Q: How does a small protein grip a surface where greasy side chains lie scattered among charges and exposed backbone? That is the problem at this site on a CinA C-terminal domain-containing protein from Penicillium.

The target sequence is: MTPVINYTPRSTESAYQIACEVIHLLKESGETLAVSESLTGGGLMSTITSVEGCSSVFRGGVVSYATPIKQHLLQVDGDLIAEHGVIHADVAAQMAIGARAITTQHDMTLTSWGIGTTGVAGPDPQDGKPVGMVFIGIASSRGGKRFGPFHFPGSRERVREATIVEALYLLRQEVVKAR

The starting 94-residue minibinder is: DEDDFAAKHQLKIYKPLLERLMRELEELRKRIGKDGDRPVRPRLRKKVRKIRRQIRELIEEFLGYFDRADDSDNDELEEFFEELLEFLKRFRRR

Predicted starting complex, target first:
């Protein structure tokens, strides 16, 4: 039995509050956002789209729930997946990079930012990884950054919710740094 | 380095996009050449400007990667850079 490292929230803000600020910052800079989700199942994109006026910033994304979707649609490296599975920091980063690429379609400017979420929401462990183990990727013109492992406690829903908050918090941090 | 791995992956993904844009621009240049002395249609002119902008954005990202790239994989970057330079030479001539 491996003890779970206690998670301490980085902020008291809700996911919606953070999303509002991110959308505002990206609107100000004329930047765009794409999202790739696995364990969060569309909840991150749902939070982003709940922000009024998000359509000038948010281009879309994919819920790459099955491994072949990560590999073939988002072009996550097949050897990486074969060796380490999909619960991995580099997979999250490559998912974020892939989201940027897939949303840069015909006659569009490059998508500015991408997010990738992968991990174990539960109730059962996956690929030998414990429930609550999560990685988040954030991509920009400088490549992909890797965040985690995070160890979010609680139920499947609590793990998913914490991931959404953390992903938005990290994105805001990276956007502010890039200004 | 961990940042170097992610940067290489991003270059790998965007290289085919740049190659596709270069092919599209070349095809447009051939269409314009076939029309001889006729004025370039506004719609074709707009397409050319959009593709040039996309190529510029990608070039700027690749230049950023050169500033950070590890020397251990320079051969692939140099080959791609040479291909890009050859394309730009044809692009500038017409």

A: It has to cover the nonpolar patches while finding partners for the polar groups it takes away from water. All structures and binding effects discussed here are computed, not measured.

Q: The starting design is the baseline. What does D3Q+Q10L+Y14Q+L17F do?

A: It scores below the baseline, with no reliable pose. In the binder's first helix, Gln10 hydrogen-bonds to the target's Arg100 and Ser140 backbone, which a leucine side chain cannot do, and Tyr14 lies against the target's Arg100 and Ala101. Losing those contacts may matter, but the edits cannot be separated.

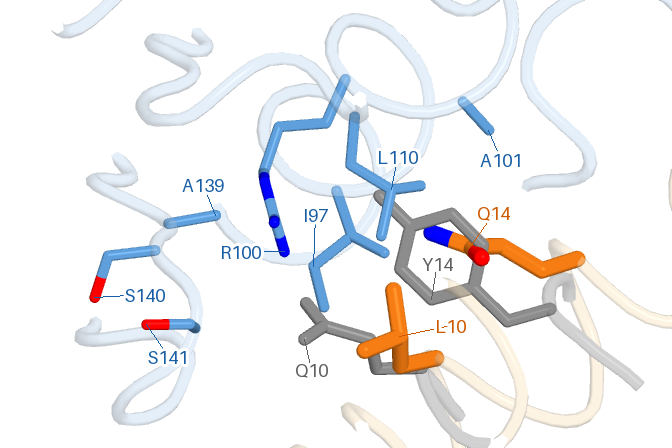
Q10L and Y14Q near target Ile97, Arg100, Ala101 and Ser140, with old side chains gray, new ones orange and target residues blue. The close-ups each come from a single predicted structure, whose polar contacts are dashed; some don't hold up in repeat predictions, and the text doesn't count them.

Q: And F5W+A6V+E24Y?

A: Predicted affinity is lower. These edits enlarge first-helix residues that rest on the target's Asp90, Gly144 and His106, respectively. The complex is too uncertain to show how the larger groups sit.

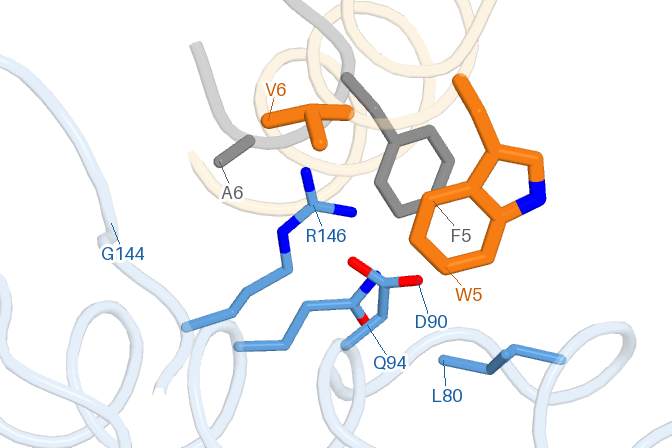
F5W and A6V beside target Leu80, Asp90, Gln94, Gly144 and Arg146.

Q: What about H9S+Q10S+E24F+K50N?

A: This is expected to be a weaker binder, and its placement is unresolved. The binder's His9 packs against the target's Gln94 and Ile97 and hydrogen-bonds to the Gln75 backbone. Serines here and at position 10 may be too short to maintain the starting contacts.

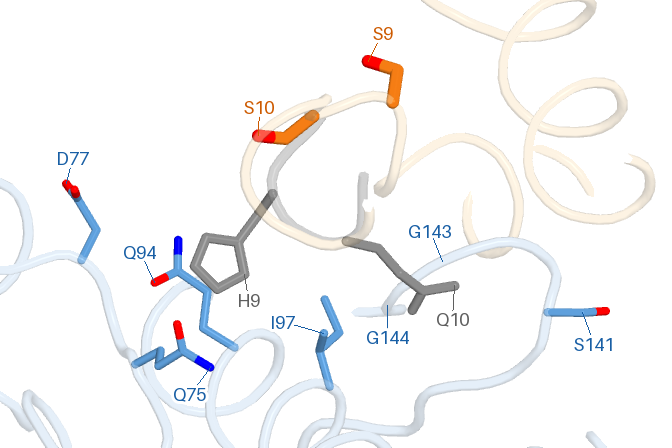
H9S and Q10S, laid onto the earlier pose, near target Gln75, Gln94, Ile97 and Gly143.

Q: How does A6G+K12E+L58A+R68E fare?

A: It scores below the baseline, without a dependable pose. K12E turns a salt bridge with the target's Asp77 into a potential repulsion, while A6G and L58A trim packing against its Gly144 and Leu110. Any relief from reversing the charge near the target's Arg142 apparently does not compensate.

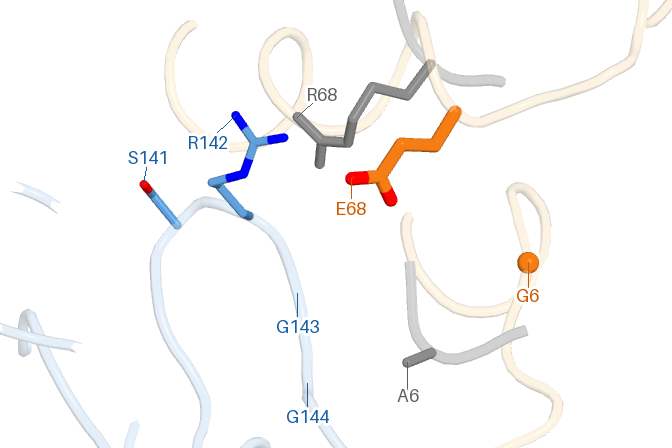
A6G and R68E, laid onto the earlier pose, beside target Ser141, Arg142, Gly143 and Gly144.

Q: What comes of E2L+F5W+E57D+E61R?

A: Predicted affinity is lower, and no clear binding mode emerges. Glu61, in the binder's second helix, forms a salt bridge with the target's Arg100. Arginine would set like charges together there, one plausible cause.

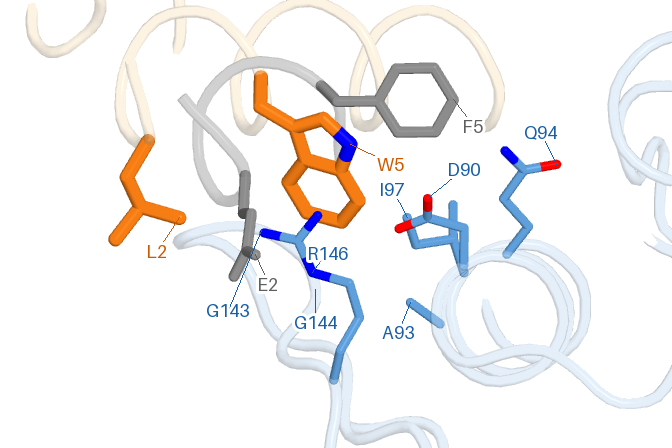
F5W and E2L near target Asp90, Gln94, Gly143, Gly144 and Arg146.

Q: And E24M+Y65Q+R68H?

A: The design scores below the baseline and cannot be placed with confidence. In the second helix, Tyr65 has no steady contact, but Arg68 hydrogen-bonds to the backbone of the target's Arg142. The shorter histidine may not reach.

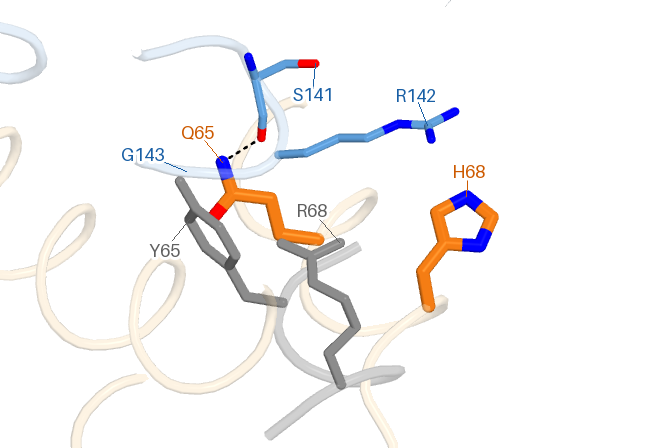
Y65Q and R68H beside target Ser141, Arg142 and Gly143.

Q: What about F5L+E24Q+R68S?

A: A weaker binder is expected, again with an uncertain pose. The edits remove the ring resting on the target's Asp90, neutralize the acid beside its His106 and shorten the side chain reaching its Arg142. Which matters is unclear.

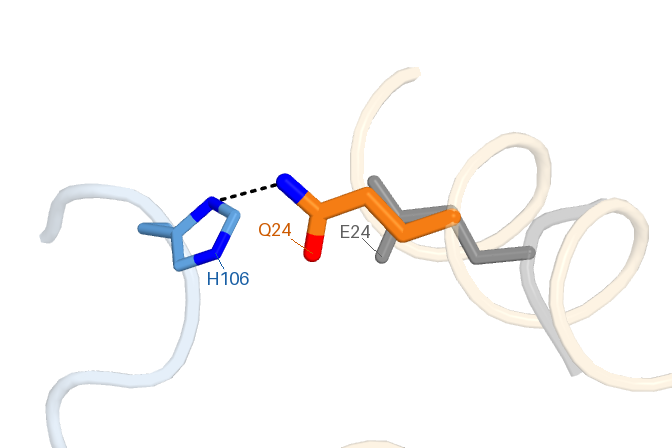
E24Q beside target His106.

Q: What does D3S+F5W+P16Q do?

A: It scores far above the baseline and replaces it. The pose shifts, and the binder's Trp5 spreads over the target's Asp77, Asp79, Leu80 and Asp90, where phenylalanine touched only Asp90. Two previously unengaged positions join in: Ser3, in the N-terminal loop, hydrogen-bonds to the target's Asp90, and Gln16, in the first helix, to its Gln75. The binder's Gln10 loses its bond to the target's Arg100.

Since F5W also appears in two lower-scoring designs, context evidently matters. Removing an acid near the target's Asp90, and a proline from a helix, may help the large ring settle.

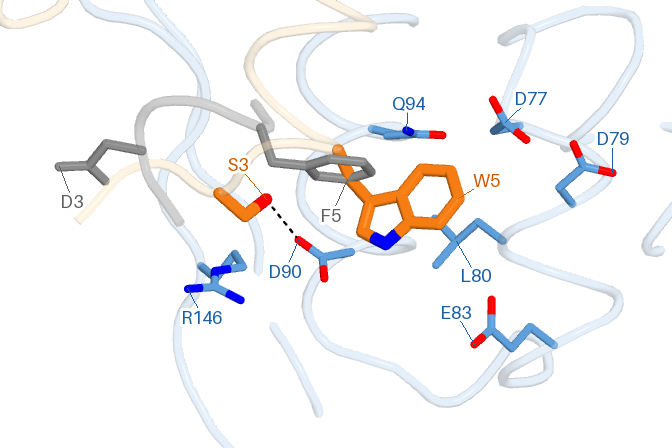
F5W and D3S among target Asp77, Asp79, Leu80, Asp90 and Arg146.

Q: From that baseline, what about S3D+A6I+Q10R?

A: Predicted affinity is much lower, with no trustworthy pose. Restoring aspartate at position 3 may repel the target's Asp90, which serine hydrogen-bonds to. The other edits add bulk beside the target's Gly144 and Ser140, so the cause remains open.

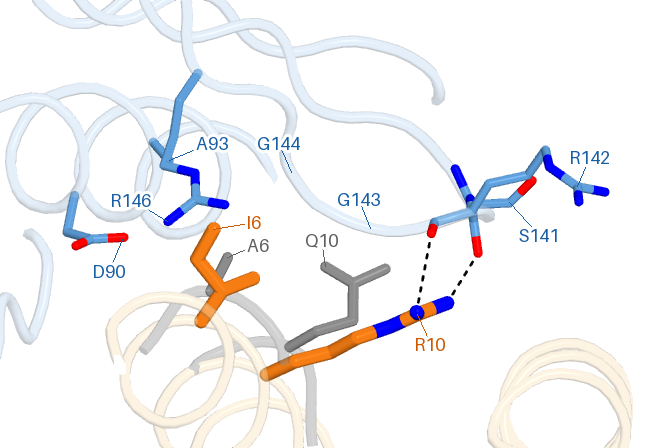
A6I and Q10R near target Asp90, Ala93, Gly143, Gly144 and Arg146.

Q: And E2Y+A6H+Q16R?

A: It scores far below the baseline, and the complex is unresolved. The binder's Glu2 and Ala6 lie against the target's Gly143 and Gly144, where two rings may be hard to accommodate. Q16R also replaces the partner of the target's Gln75.

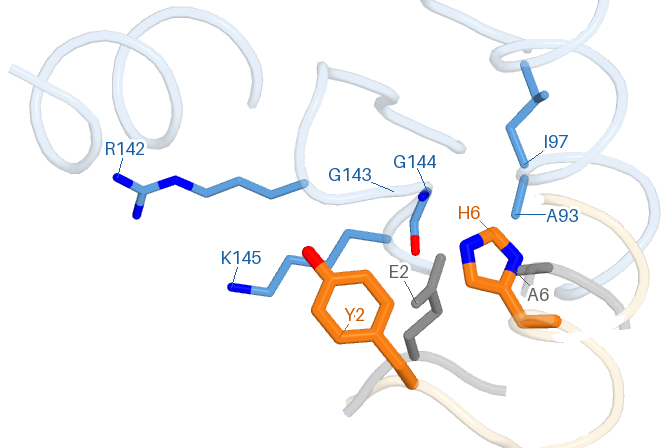
A6H and E2Y near target Ala93, Ile97, Gly143 and Gly144.

Q: How about E2Q+S3A+Q16N+E57Q?

A: This is expected to be a much weaker binder, lacking a credible pose. The edits look mild, but alanine loses the hydroxyl facing the target's Asp90, and asparagine may fall short of its Gln75. Small losses could add up.

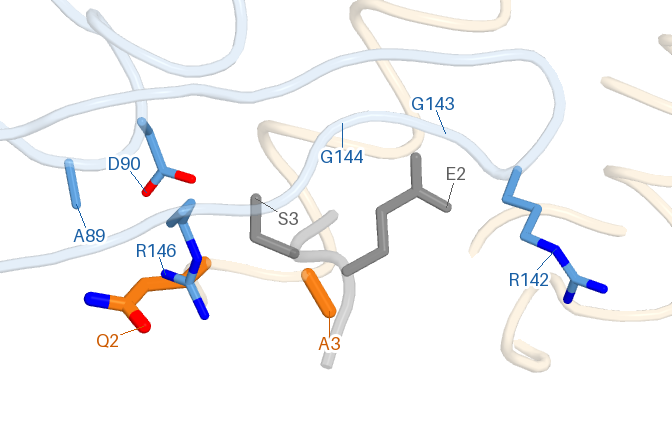
E2Q and S3A, laid onto the earlier pose, near target Asp90, Gly143, Gly144 and Arg146.

Q: What happens with A6V+E24Y+E86Q?

A: It scores about level with the baseline, which stays. Valine extends position 6's packing from the target's Gly144 to Asp90, Ala93 and Arg146, but the binder's Glu2 and Ser3 lose packing. Tyr24 gives up glutamate's hydrogen bond to the target's His106, and position 86, in the third helix, stays out of contact. Gains and losses seem to cancel.

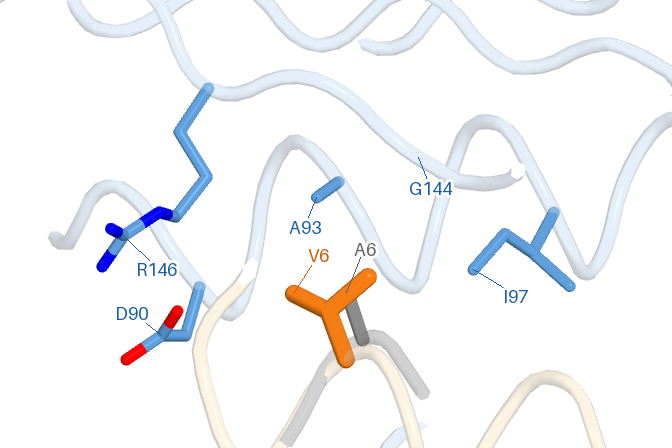
A6V among target Asp90, Ala93, Ile97, Gly144 and Arg146.

Q: And A6L+L17M+K50R+Y65R?

A: Predicted affinity is lower. The binder's Leu6 reaches the target's Ala93 and Ile97, Met17 adds Ala101, Arg50 pairs with Asp107, and Arg65 hydrogen-bonds to the Arg142 backbone. Yet the binder's Glu2 loses its hold on the target's Gly143 and Gly144, and Ser3 leaves Arg146. Bulk at position 6 may displace the N-terminal loop.

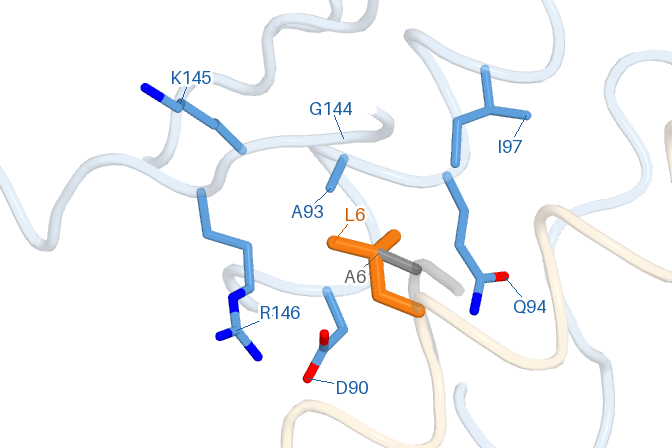
A6L among target Ala93, Ile97, Gly144 and Arg146.

Q: What about R20V+Y65L+R68M?

A: The design scores far below the baseline, with no convincing placement. Valine cannot reproduce the first-helix hydrogen bond from Arg20 to the target's Thr104 backbone. The other edits replace both side chains resting on the target's Arg142, so either region could be responsible.

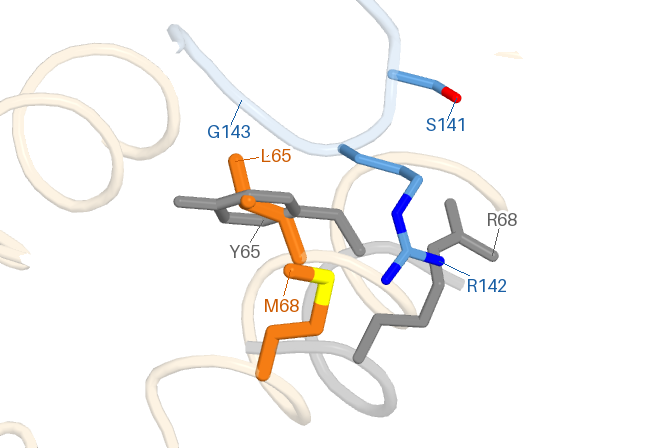
Y65L and R68M beside target Ser141, Arg142 and Gly143.

Q: What does I13M+L21Y+Q54N do?

A: It is expected to be a much stronger binder and becomes the baseline. In the first helix, Met13 keeps isoleucine's contacts with the target's Ile97 and Ala101 and adds Arg100 and Leu110, as suits a longer, flexible nonpolar chain. Tyr21 hydrogen-bonds to the target's Met108 backbone, whereas leucine only grazed His106. In the second helix, Asn54 trades glutamine's backbone bonds to the target's His106 and Met108 for one to Asp107. Packing and backbone pairing may both contribute.

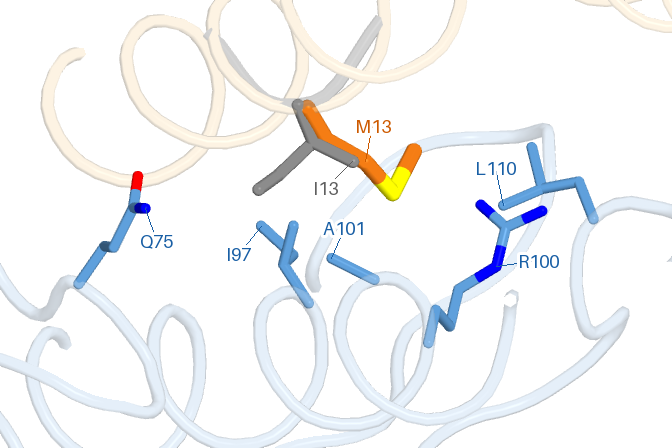
I13M among target Ile97, Arg100, Ala101 and Leu110.

Q: From there, what about K12S+N54F+Y65R?

A: Predicted affinity is much lower. The binder's Phe54 lies along the target's Asp107, Met108 and Thr109 but cannot supply asparagine's hydrogen bond. Ser12 loses contact with the target's Gln75, Arg65 only brushes the Arg142 and Gly143 that tyrosine covered, and the binder's Lys8 loses its salt bridge to the target's Asp77. Greasy contact seems a poor exchange for all this.

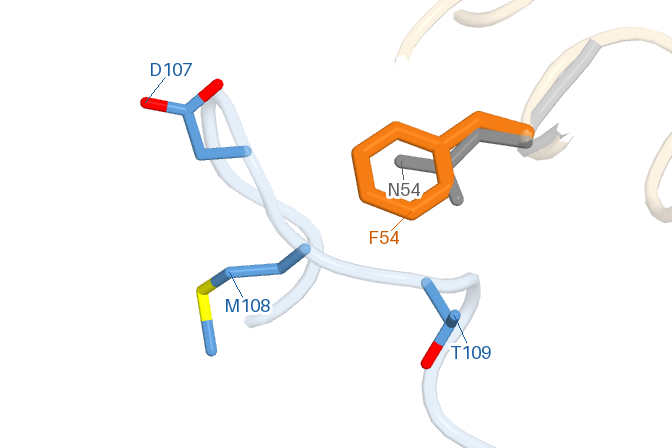
N54F beside target Asp107, Met108 and Thr109.

Q: And A6T+E24S+E61W?

A: It scores far below the baseline. The binder's Thr6 gains a hydrogen bond to the target's Asp90, and Trp61 one to the Ser141 backbone, while position 24 still just skims His106. However, the salt bridges from the binder's Glu61 to the target's Arg100 and from Lys8 to Asp77 disappear. Those charge pairs may be worth more than the new bonds.

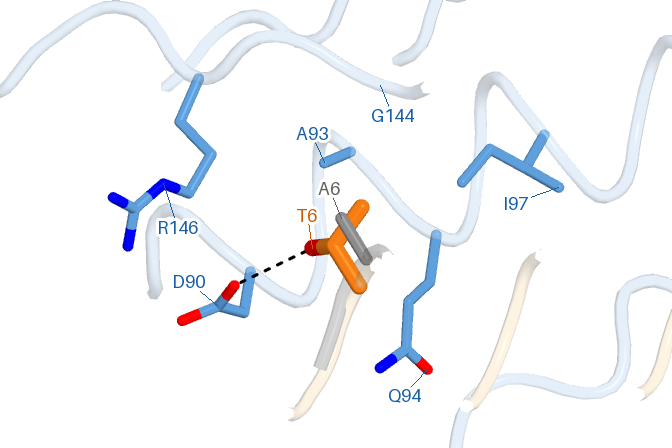
A6T near target Asp90, Ala93, Gly144 and Arg146.

Q: What comes of D1S+Q10T+E24Y+P42R?

A: Predicted affinity is higher, making this the baseline. The binder's Tyr24 now packs against the target's His106 and Asp107, where glutamate made only glancing contact. Thr10 surrenders glutamine's bond to the target's Ser140, and Ser1 and Arg42 make no steady contact. The binder's Leu17 and Arg20 gain contacts with the target's Ala101, though Gln16 loses its bond to Gln75. The first helix may sit better, but E24Y, present earlier without a gain, cannot take sole credit.

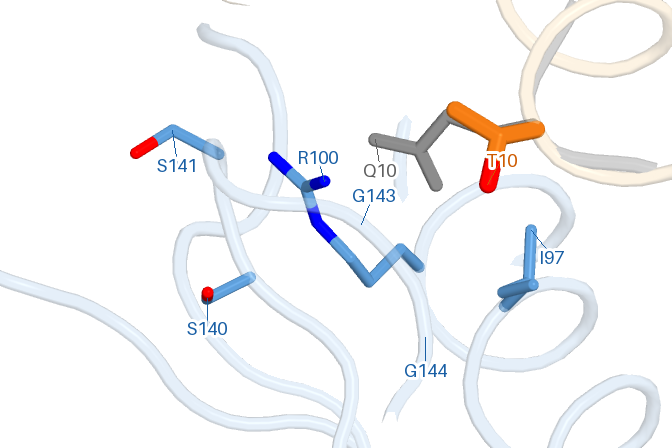
Q10T near target Ile97, Ser140, Gly143 and Gly144.

Q: Which design is best overall?

A: That one, which carries D3S+F5W+P16Q, I13M+L21Y+Q54N and D1S+Q10T+E24Y+P42R. It scores far above the start, with a confidently predicted interface.

Its sequence is: SESDWAAKHTLKMYKQLLERYMRYLEELRKRIGKDGDRPVRRRLRKKVRKIRRNIRELIEEFLGYFDRADDSDNDELEEFFEELLEFLKRFRRR

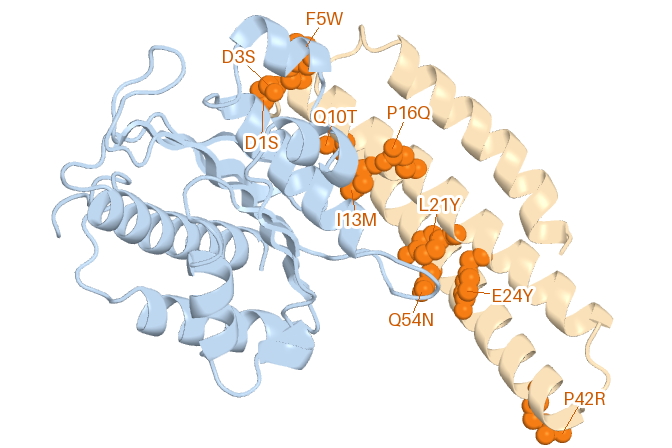
The final complex, with the target pale blue, the binder pale orange and side chains that differ from the start as orange spheres.

Q: What does this target want from a binder?

A: The predictions favor nonpolar packing surrounded by well-matched polar partners, though grouped edits leave individual contributions uncertain. The binder's first helix supplies most of the packing: a broad ring at position 5 over the target's Leu80 and nearby aspartates, histidine at 9 against Gln94 and Ile97, and flexible nonpolar chains at 13 and 17 across Ile97, Ala101 and Leu110.

The target's exposed backbone from Ala101 to Leu110 suits hydrogen-bonding side chains such as the binder's Arg20, Tyr21 and Asn54. Its Asp90 suits a small hydroxyl at binder position 3, its Arg100 an acid at 61, and its Asp77 and Asp107 lysines at 8 and 47. Tyrosines at binder positions 24 and 65 cover the target's His106 and Arg142, with Arg68 reaching the backbone beside the latter.

The predictions argue against an acid at binder position 3, anything much larger than valine at 6, losing the negative charge at 61, and trading backbone hydrogen bonds for greasy bulk.